# Designing a minibinder for a Streptomyces DUF6415 protein

The target is a DUF6415 family natural product biosynthesis protein from Streptomyces.

Target sequence: MLGDLAVRLCGHLARLADIAVATEAGQEDLEAERLVRRARAVCAQQASVAGVPSVGHLRRLAWAVNELLERLTVLGCLREAA

Starting binder: MSKSRDPYKVVKRLAKRLKKQGISPAILEALKELYIALVVAQSEDADLDEVFEEGEELYEELYEEYLEELEEEE

This is the structural model for those sequences.
């Protein structure tokens, strides 16, 4: 249950990262670039997790999703990614 | 500072900003998963079945709001 949640969060991070790098606004924004790198690093840590993820790991995943979503919203990247 | 920020309010704030931009159902799914993760991260003794059910209810609420925004764009 929690392991599936962590995997799904990584899937969301990967999707958001792809949107950020595919858009001109995201490509030009240094903070978005930094957040994409963090998201990929957290997902790399997830790939090495066996069994139930720690609460700390889930928090890092959730925070990464939250910050990336918020930044892309400010940049308007999500509007045209459909 | 406080770690008692309401995950529901966090997600609703994000959804409100995204609504101005016209969001996709895929993003609504991400918001649901974010809500669930934030609740679990705040309390290790949370009832997981109830938290996941709350997440699904939130998704349905956001989806209805998304449909309303599409109609208003006409």
């Amino acid at each position: 249950m929690l392991g599936d949640l962590a995997v799904r969060l990584c899937g969301h991070l990967a999707r958001l990262a792809d949107i950020a790098v595919a858009t001109e606004a995201g490509q030009e924004d240094l903070e978005a670039e930094r957040l994409v790198r963090r998201a990929r690093a957290v997902c790399a840590q997830q790939a090495s997790v066996a069994g139930v993820p720690s609460v700390g790991h889930l928090r890092r995943l959730a925070w990464a999703v939250n910050e990336l979503l918020e930044r892309l919203t400010v940049l308007g990247c999500l509007r045209e990614a459909a | 500072m406080s770690k008692s920020r309401d995950p529901y309010k966090v997600v609703k704030r994000l959804a409100k900003r995204l609504k101005k931009q016209g969001i996709s159902p895929a993003i609504l799914e991400a918001l649901k998963e974010l809500y669930i993760a934030l609740v679990v991260a705040q309390s290790e003794d949370a009832d997981l079945d109830e938290v996941f059910e709350e997440g699904e209810e939130l998704y349905e609420e956001l989806y209805e709001e998304y449909l309303e925004e599409l109609e208003e764009e006409e």

All structures here are computer models, and every binding outcome is a prediction drawn from them.

## The first two helices and their connecting loop

What happens with leucine 14 to asparagine, isoleucine 36 to alanine and leucine 38 to lysine, where the old side chains touch the target's Leu69 and Glu70, Leu5, and Ala62, respectively? Computed binding goes down sharply. No reliable complex emerges, probably because so much hydrophobic surface is lost at once.

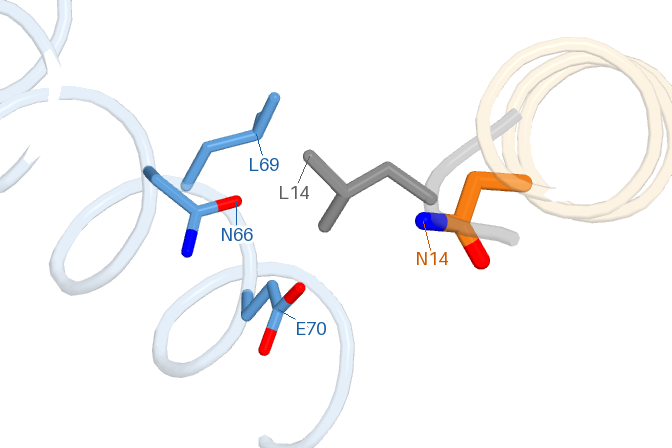
Leucine 14 to asparagine near the target's Asn66, Leu69 and Glu70, with the old side chain gray, the new one orange and target residues blue. These views use one predicted model apiece and draw its polar contacts as dashes; some don't hold up in repeat predictions, and the text doesn't count them.

In the second helix, Ala30 meets the target's His12, Leu34 its Ala62, Val65 and Asn66, and Ala41 its Arg59. How do alanine 30 to phenylalanine, leucine 34 to glutamate and alanine 41 to leucine fare? The calculation strongly disfavors them. Placement is again uncertain, and a charge in Leu34's largely nonpolar site is one plausible cause.

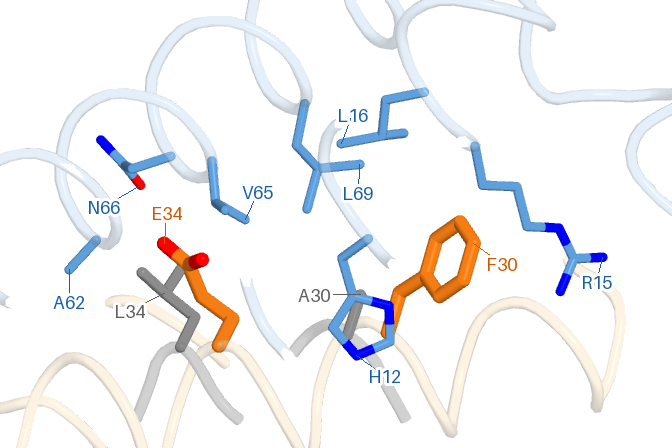
Leucine 34 to glutamate and alanine 30 to phenylalanine, with the target's His12, Ala62, Val65 and Asn66.

The loop's Gln21 hydrogen-bonds to the target's Thr73 backbone, while Glu33 lies against its Leu5, Arg8 and His12. What of glutamine 21 to glutamate with glutamate 33 to isoleucine? Predicted binding is reduced. Glu21 trades Thr73 for a salt bridge with the target's Arg79, and Ile33 trades His12 for Leu9. The abandoned contacts may matter more than the new ones.

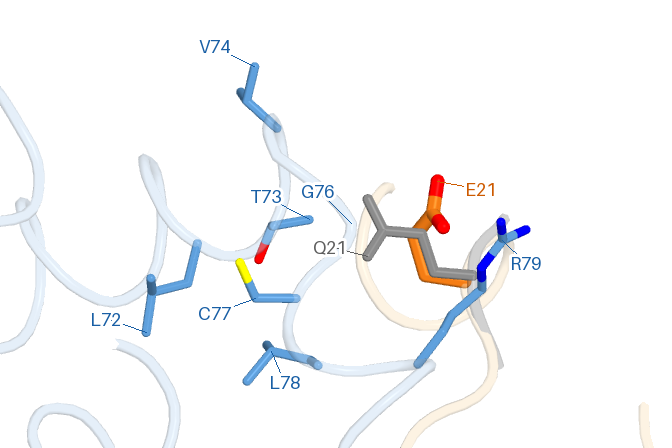
Glutamine 21 to glutamate beside the target's Thr73 and Arg79.

## The flanking contacts

Ile27 grazes the target's Leu16, Leu69 and Leu78, and the third helix's Leu48 covers its Met1 and Leu2. What follows from isoleucine 27 to tyrosine and leucine 48 to tyrosine? Predicted binding is essentially unchanged, so the starting design remains the baseline. Tyr27 reaches the target's Ile19 and hydrogen-bonds to its Leu78 backbone, while Tyr48 keeps only Leu2. Gains and losses may cancel.

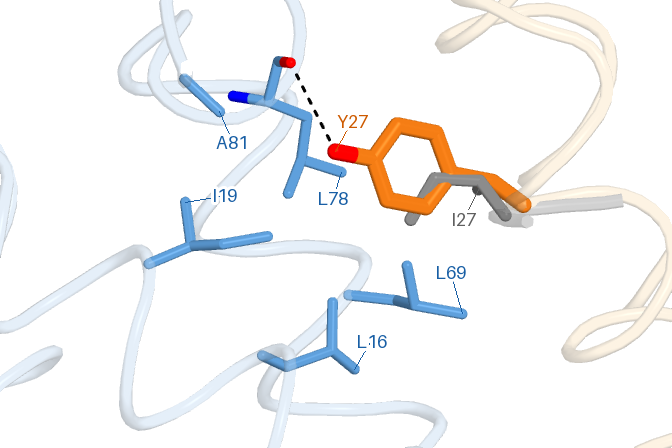
Isoleucine 27 to tyrosine among the target's Leu16, Ile19, Leu69 and Leu78.

How does glutamine 21 to glutamate fare beside leucine 48 to glycine, altering the contacts with the target's Thr73, Met1 and Leu2? The pair underperforms in silico. Glu21 again turns to the target's Arg79, and Gly48 only brushes Met1. Either lost contact could be responsible.

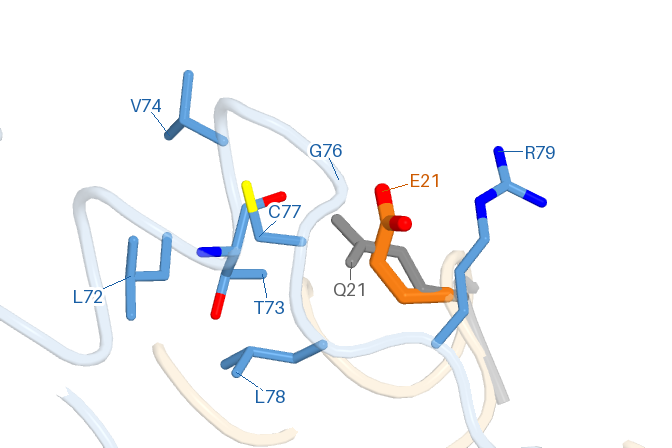
Glutamine 21 to glutamate, with the target's Thr73, Leu78 and Arg79.

Consider glutamine 21 to arginine, glutamate 33 to aspartate and glutamate 74 to glutamine. Gln21 holds the target's Thr73, Glu33 meets its Leu5, Arg8 and His12, and Glu74 has no steady partner. Which way does the prediction move? Computed binding goes up, and this becomes the baseline. Arg21 keeps Thr73 and adds a backbone hydrogen bond with the target's Arg79. Asp33 adds contact with Leu9, a salt bridge to Arg8 and a hydrogen bond to His12. The shorter acid seems to fit well, though no substitution is tested alone.

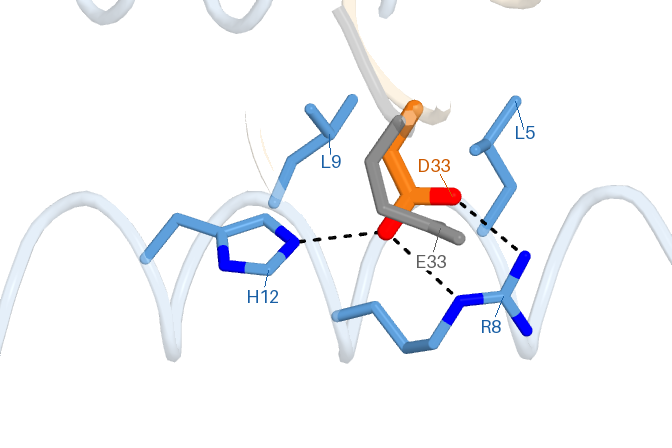
Glutamate 33 to aspartate among the target's Leu5, Arg8, Leu9 and His12.

In the loops, Ile23 has no lasting target contact and Glu44 skims the target's Val55. What comes of isoleucine 23 to methionine and glutamate 44 to proline? Predicted binding is improved, and both are carried forward. Met23 stays clear of the target, while Pro44 settles against Val55 and the binder's Val40 reaches the target's Leu58. A rigid, nonpolar ring plausibly suits valine better than a charge does.

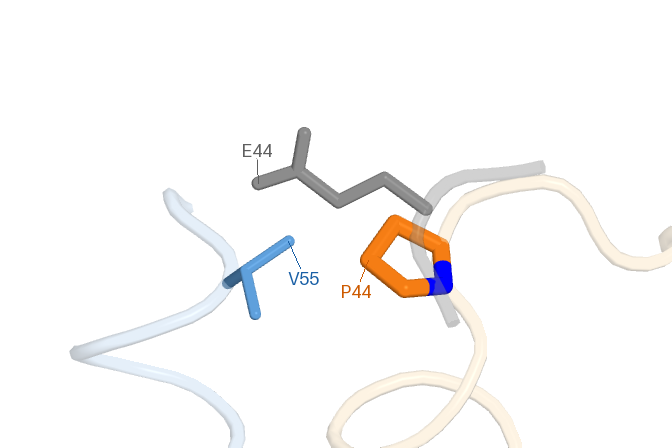
Glutamate 44 to proline next to the target's Val55.

Arg17 forms a salt bridge with the target's Glu70, Gly22 lightly touches its Leu78 and Arg79, and Asp49 grazes its Met1. How about arginine 17 to glutamate, glycine 22 to alanine and aspartate 49 to glutamate? The set is predicted to be damaging. Ala22 makes fuller contact and Glu49 disengages, but Glu17 now faces Glu70, likely turning attraction into repulsion.

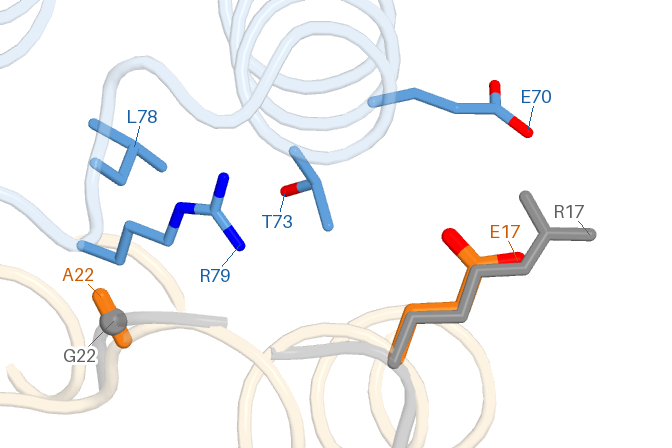
Glycine 22 to alanine and arginine 17 to glutamate, with the target's Glu70, Thr73, Leu78 and Arg79.

## The second helix and its neighbors

Leu34 rests on the target's Ala62, Val65 and Asn66, while Ala41 touches its Arg59 and bonds to it through the backbone. What do leucine 34 to arginine and alanine 41 to arginine do? Computed binding goes down steeply. The model finds no dependable arrangement, perhaps because one charge enters a nonpolar site and the other approaches a like charge.

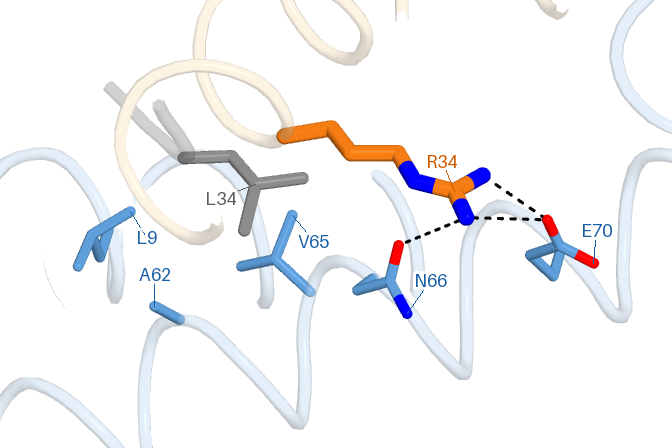
Leucine 34 to arginine near the target's Leu9, Ala62, Val65 and Asn66.

What about leucine 14 to isoleucine, isoleucine 27 to phenylalanine and alanine 30 to glutamate, at positions touching the target's Glu70, Leu69 and His12, respectively? The calculation disfavors them. Ile14 adds the target's Leu69, Phe27 spreads across its Arg15, Leu16, Ile19 and Leu78, and Glu30 forms a salt bridge with Arg15. However, Arg21 loses the target's Thr73, Asp33 its Leu9 and Val40 its Leu58, suggesting that the added bulk shifts the binder.

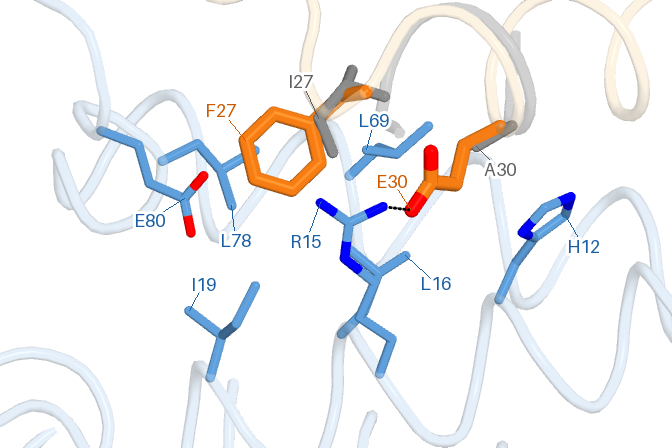
Isoleucine 27 to phenylalanine and alanine 30 to glutamate, with the target's His12, Arg15, Leu16 and Leu78.

Asp6 has no steady target partner, and Val10, in the first helix, only brushes the target's Asn66. What is the effect of aspartate 6 to glutamate and valine 10 to isoleucine? The pair outperforms the baseline in silico and replaces it. The contacts stay the same and do not explain the gain.

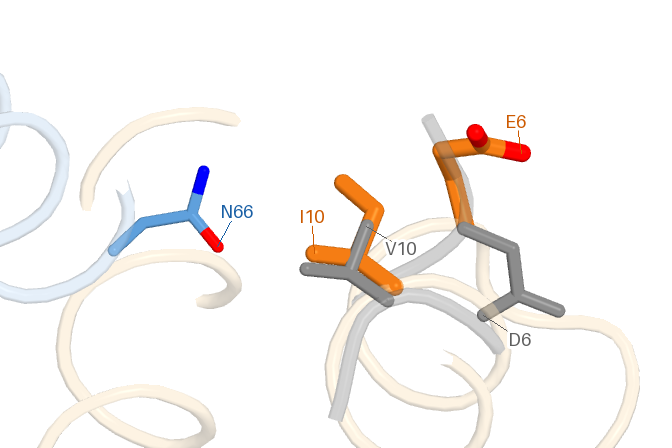
Valine 10 to isoleucine and aspartate 6 to glutamate, with the target's Asn66.

Ala30, Val40 and Ala41 meet the target's His12, Leu2 and Arg59, respectively. How do alanine 30 to serine, valine 40 to methionine and alanine 41 to tyrosine compare? Predicted binding is reduced. Ser30 hydrogen-bonds to the target's His12 and Arg15, and Met40 keeps Leu2. Tyr41 reaches the target's Val55 while Pro44 loses it, so the large ring may crowd the loop.

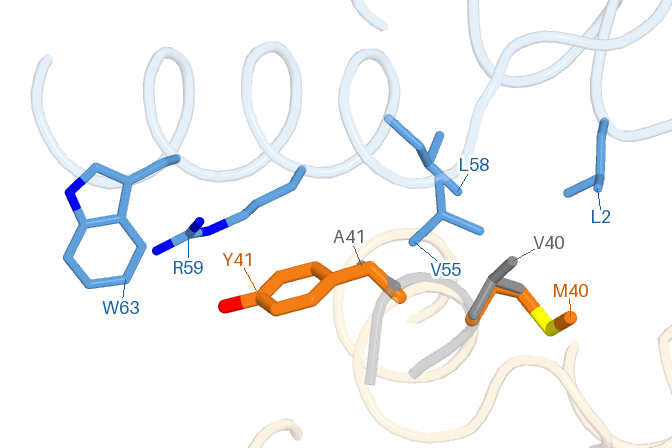
Alanine 41 to tyrosine and valine 40 to methionine, with the target's Leu2, Val55 and Arg59.

With Arg21 against the target's Thr73 and Leu48 against its Met1 and Leu2, where do arginine 21 to lysine and leucine 48 to phenylalanine lead? They are predicted to be tolerated, and the baseline stands. Lys21 keeps Thr73 and makes a backbone hydrogen bond with the target's Arg79, and Phe48 keeps Leu2. Similar chemistry apparently serves equally well.

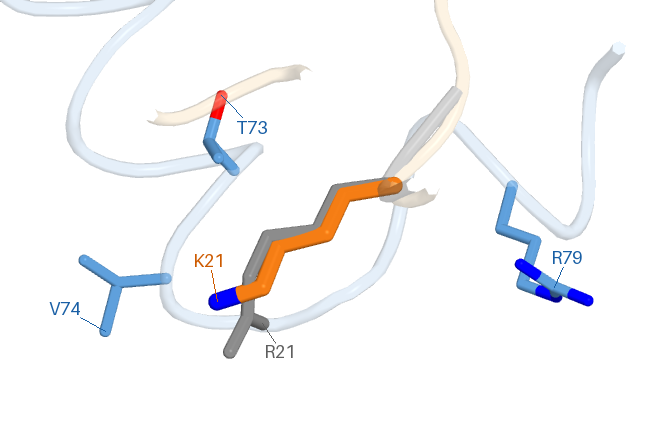
Arginine 21 to lysine beside the target's Thr73, Val74 and Arg79.

What if arginine 21 to lysine, at the target's Thr73, comes with leucine 34 to arginine, at its Ala62, Val65 and Asn66? This trial underperforms badly in silico. Arg34 hydrogen-bonds to Asn66 and the Ala62 backbone but leaves Val65, and Pro44 loses the target's Val55. Lys21 keeps its contact and was just tolerated, so Arg34 is the likely cause.

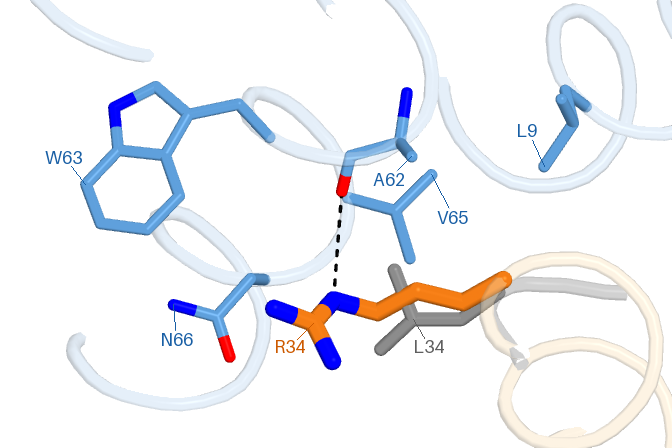
Leucine 34 to arginine among the target's Ala62, Trp63, Val65 and Asn66.

Lys20 skims the target's Arg79, Ala30 touches its His12, and Leu48 covers its Met1 and Leu2. What results from lysine 20 to arginine, alanine 30 to methionine and leucine 48 to lysine? Computed binding holds about level, and none is kept. Arg20's backbone bonds to Arg79, Lys48 retains Leu2, and Met30 extends to the target's Arg15, Leu16 and Leu69. Leu34's loss of the target's Val65 may offset the gains.

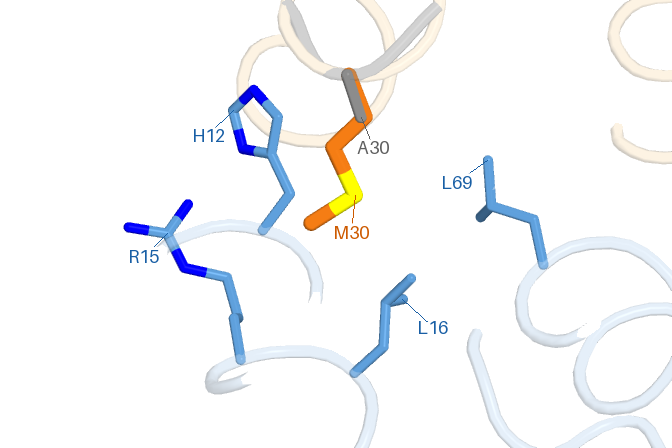
Alanine 30 to methionine with the target's His12, Arg15, Leu16 and Leu69.

Leu34 and Leu38 share the target's Ala62, and Leu34 also touches its Val65 and Asn66. How do leucine 34 to glycine and leucine 38 to tyrosine perform? Computed binding goes down. Tyr38 adds the target's Trp63, but Gly34 makes only faint contact and Pro44 loses the target's Val55. Glycine probably leaves a cavity and loosens the helix.

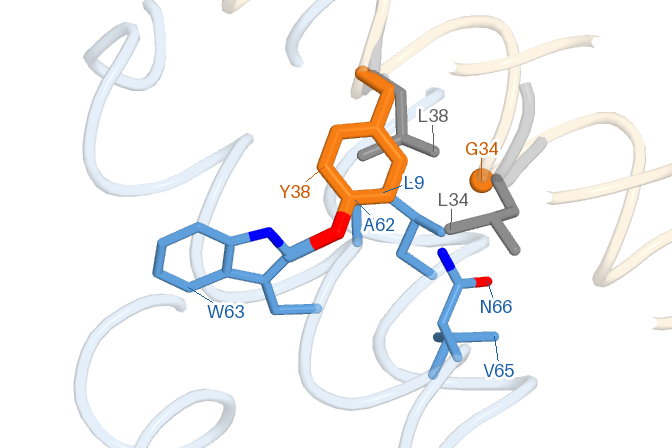
Leucine 34 to glycine and leucine 38 to tyrosine, with the target's Ala62, Trp63, Val65 and Asn66.

Leu18, Ala26 and Ala30 meet the target's Thr73, Arg15 and His12, respectively. What happens with leucine 18 to proline, alanine 26 to valine and alanine 30 to asparagine? The set is predicted to be severely damaging. Val26 keeps Arg15 and Asn30 hydrogen-bonds to His12, but Pro18 leaves the target and Ile27 loses the target's Leu69. Proline may disrupt the first helix.

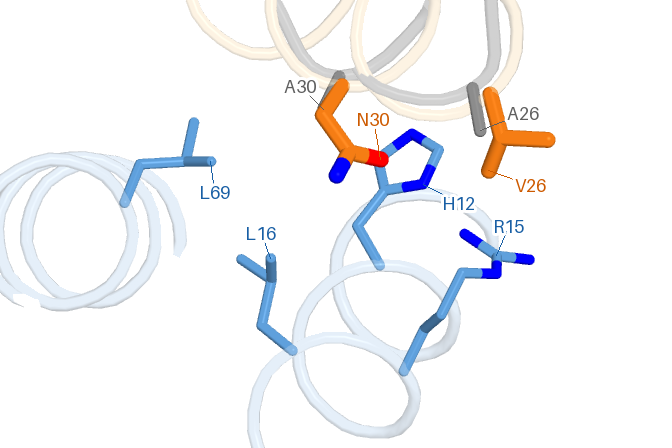
Alanine 30 to asparagine and alanine 26 to valine, with the target's His12, Arg15, Leu16 and Leu69.

## The whole interface

The best design carries Glu6, Ile10, Arg21, Met23, Asp33, Pro44 and Gln74. Its modeled interface is confident, and its predicted binding is far better than the starting binder's.

Final sequence: MSKSREPYKIVKRLAKRLKKRGMSPAILEALKDLYIALVVAQSPDADLDEVFEEGEELYEELYEEYLEELEEEQ

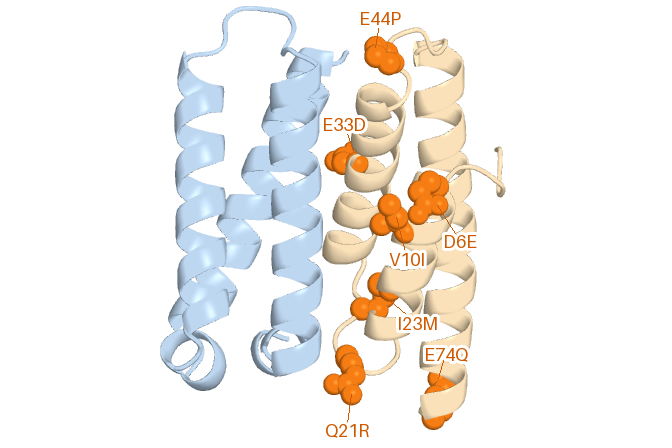
The final complex, with the target pale blue, the binder pale orange and side chains that differ from the start as orange spheres.

The predictions favor a largely hydrophobic second helix, with Leu34 against the target's Ala62, Val65 and Asn66, supported by Ile36, Leu38 and Val40. They favor Asp33 at the target's Arg8 and His12, Pro44 at its Val55, and Leu14 and Leu18 along its Leu69 to Thr73. Binder position 21 suits arginine or lysine, position 30 alanine or methionine, and position 41 a small side chain, while position 48 accepts varied large residues that reach the target's Leu2.

Although substitutions were always tested in groups, the calculations argue against charge or glycine at binder position 34, glutamate at 17 or 21, proline at 18, and new polar contacts that cost existing packing.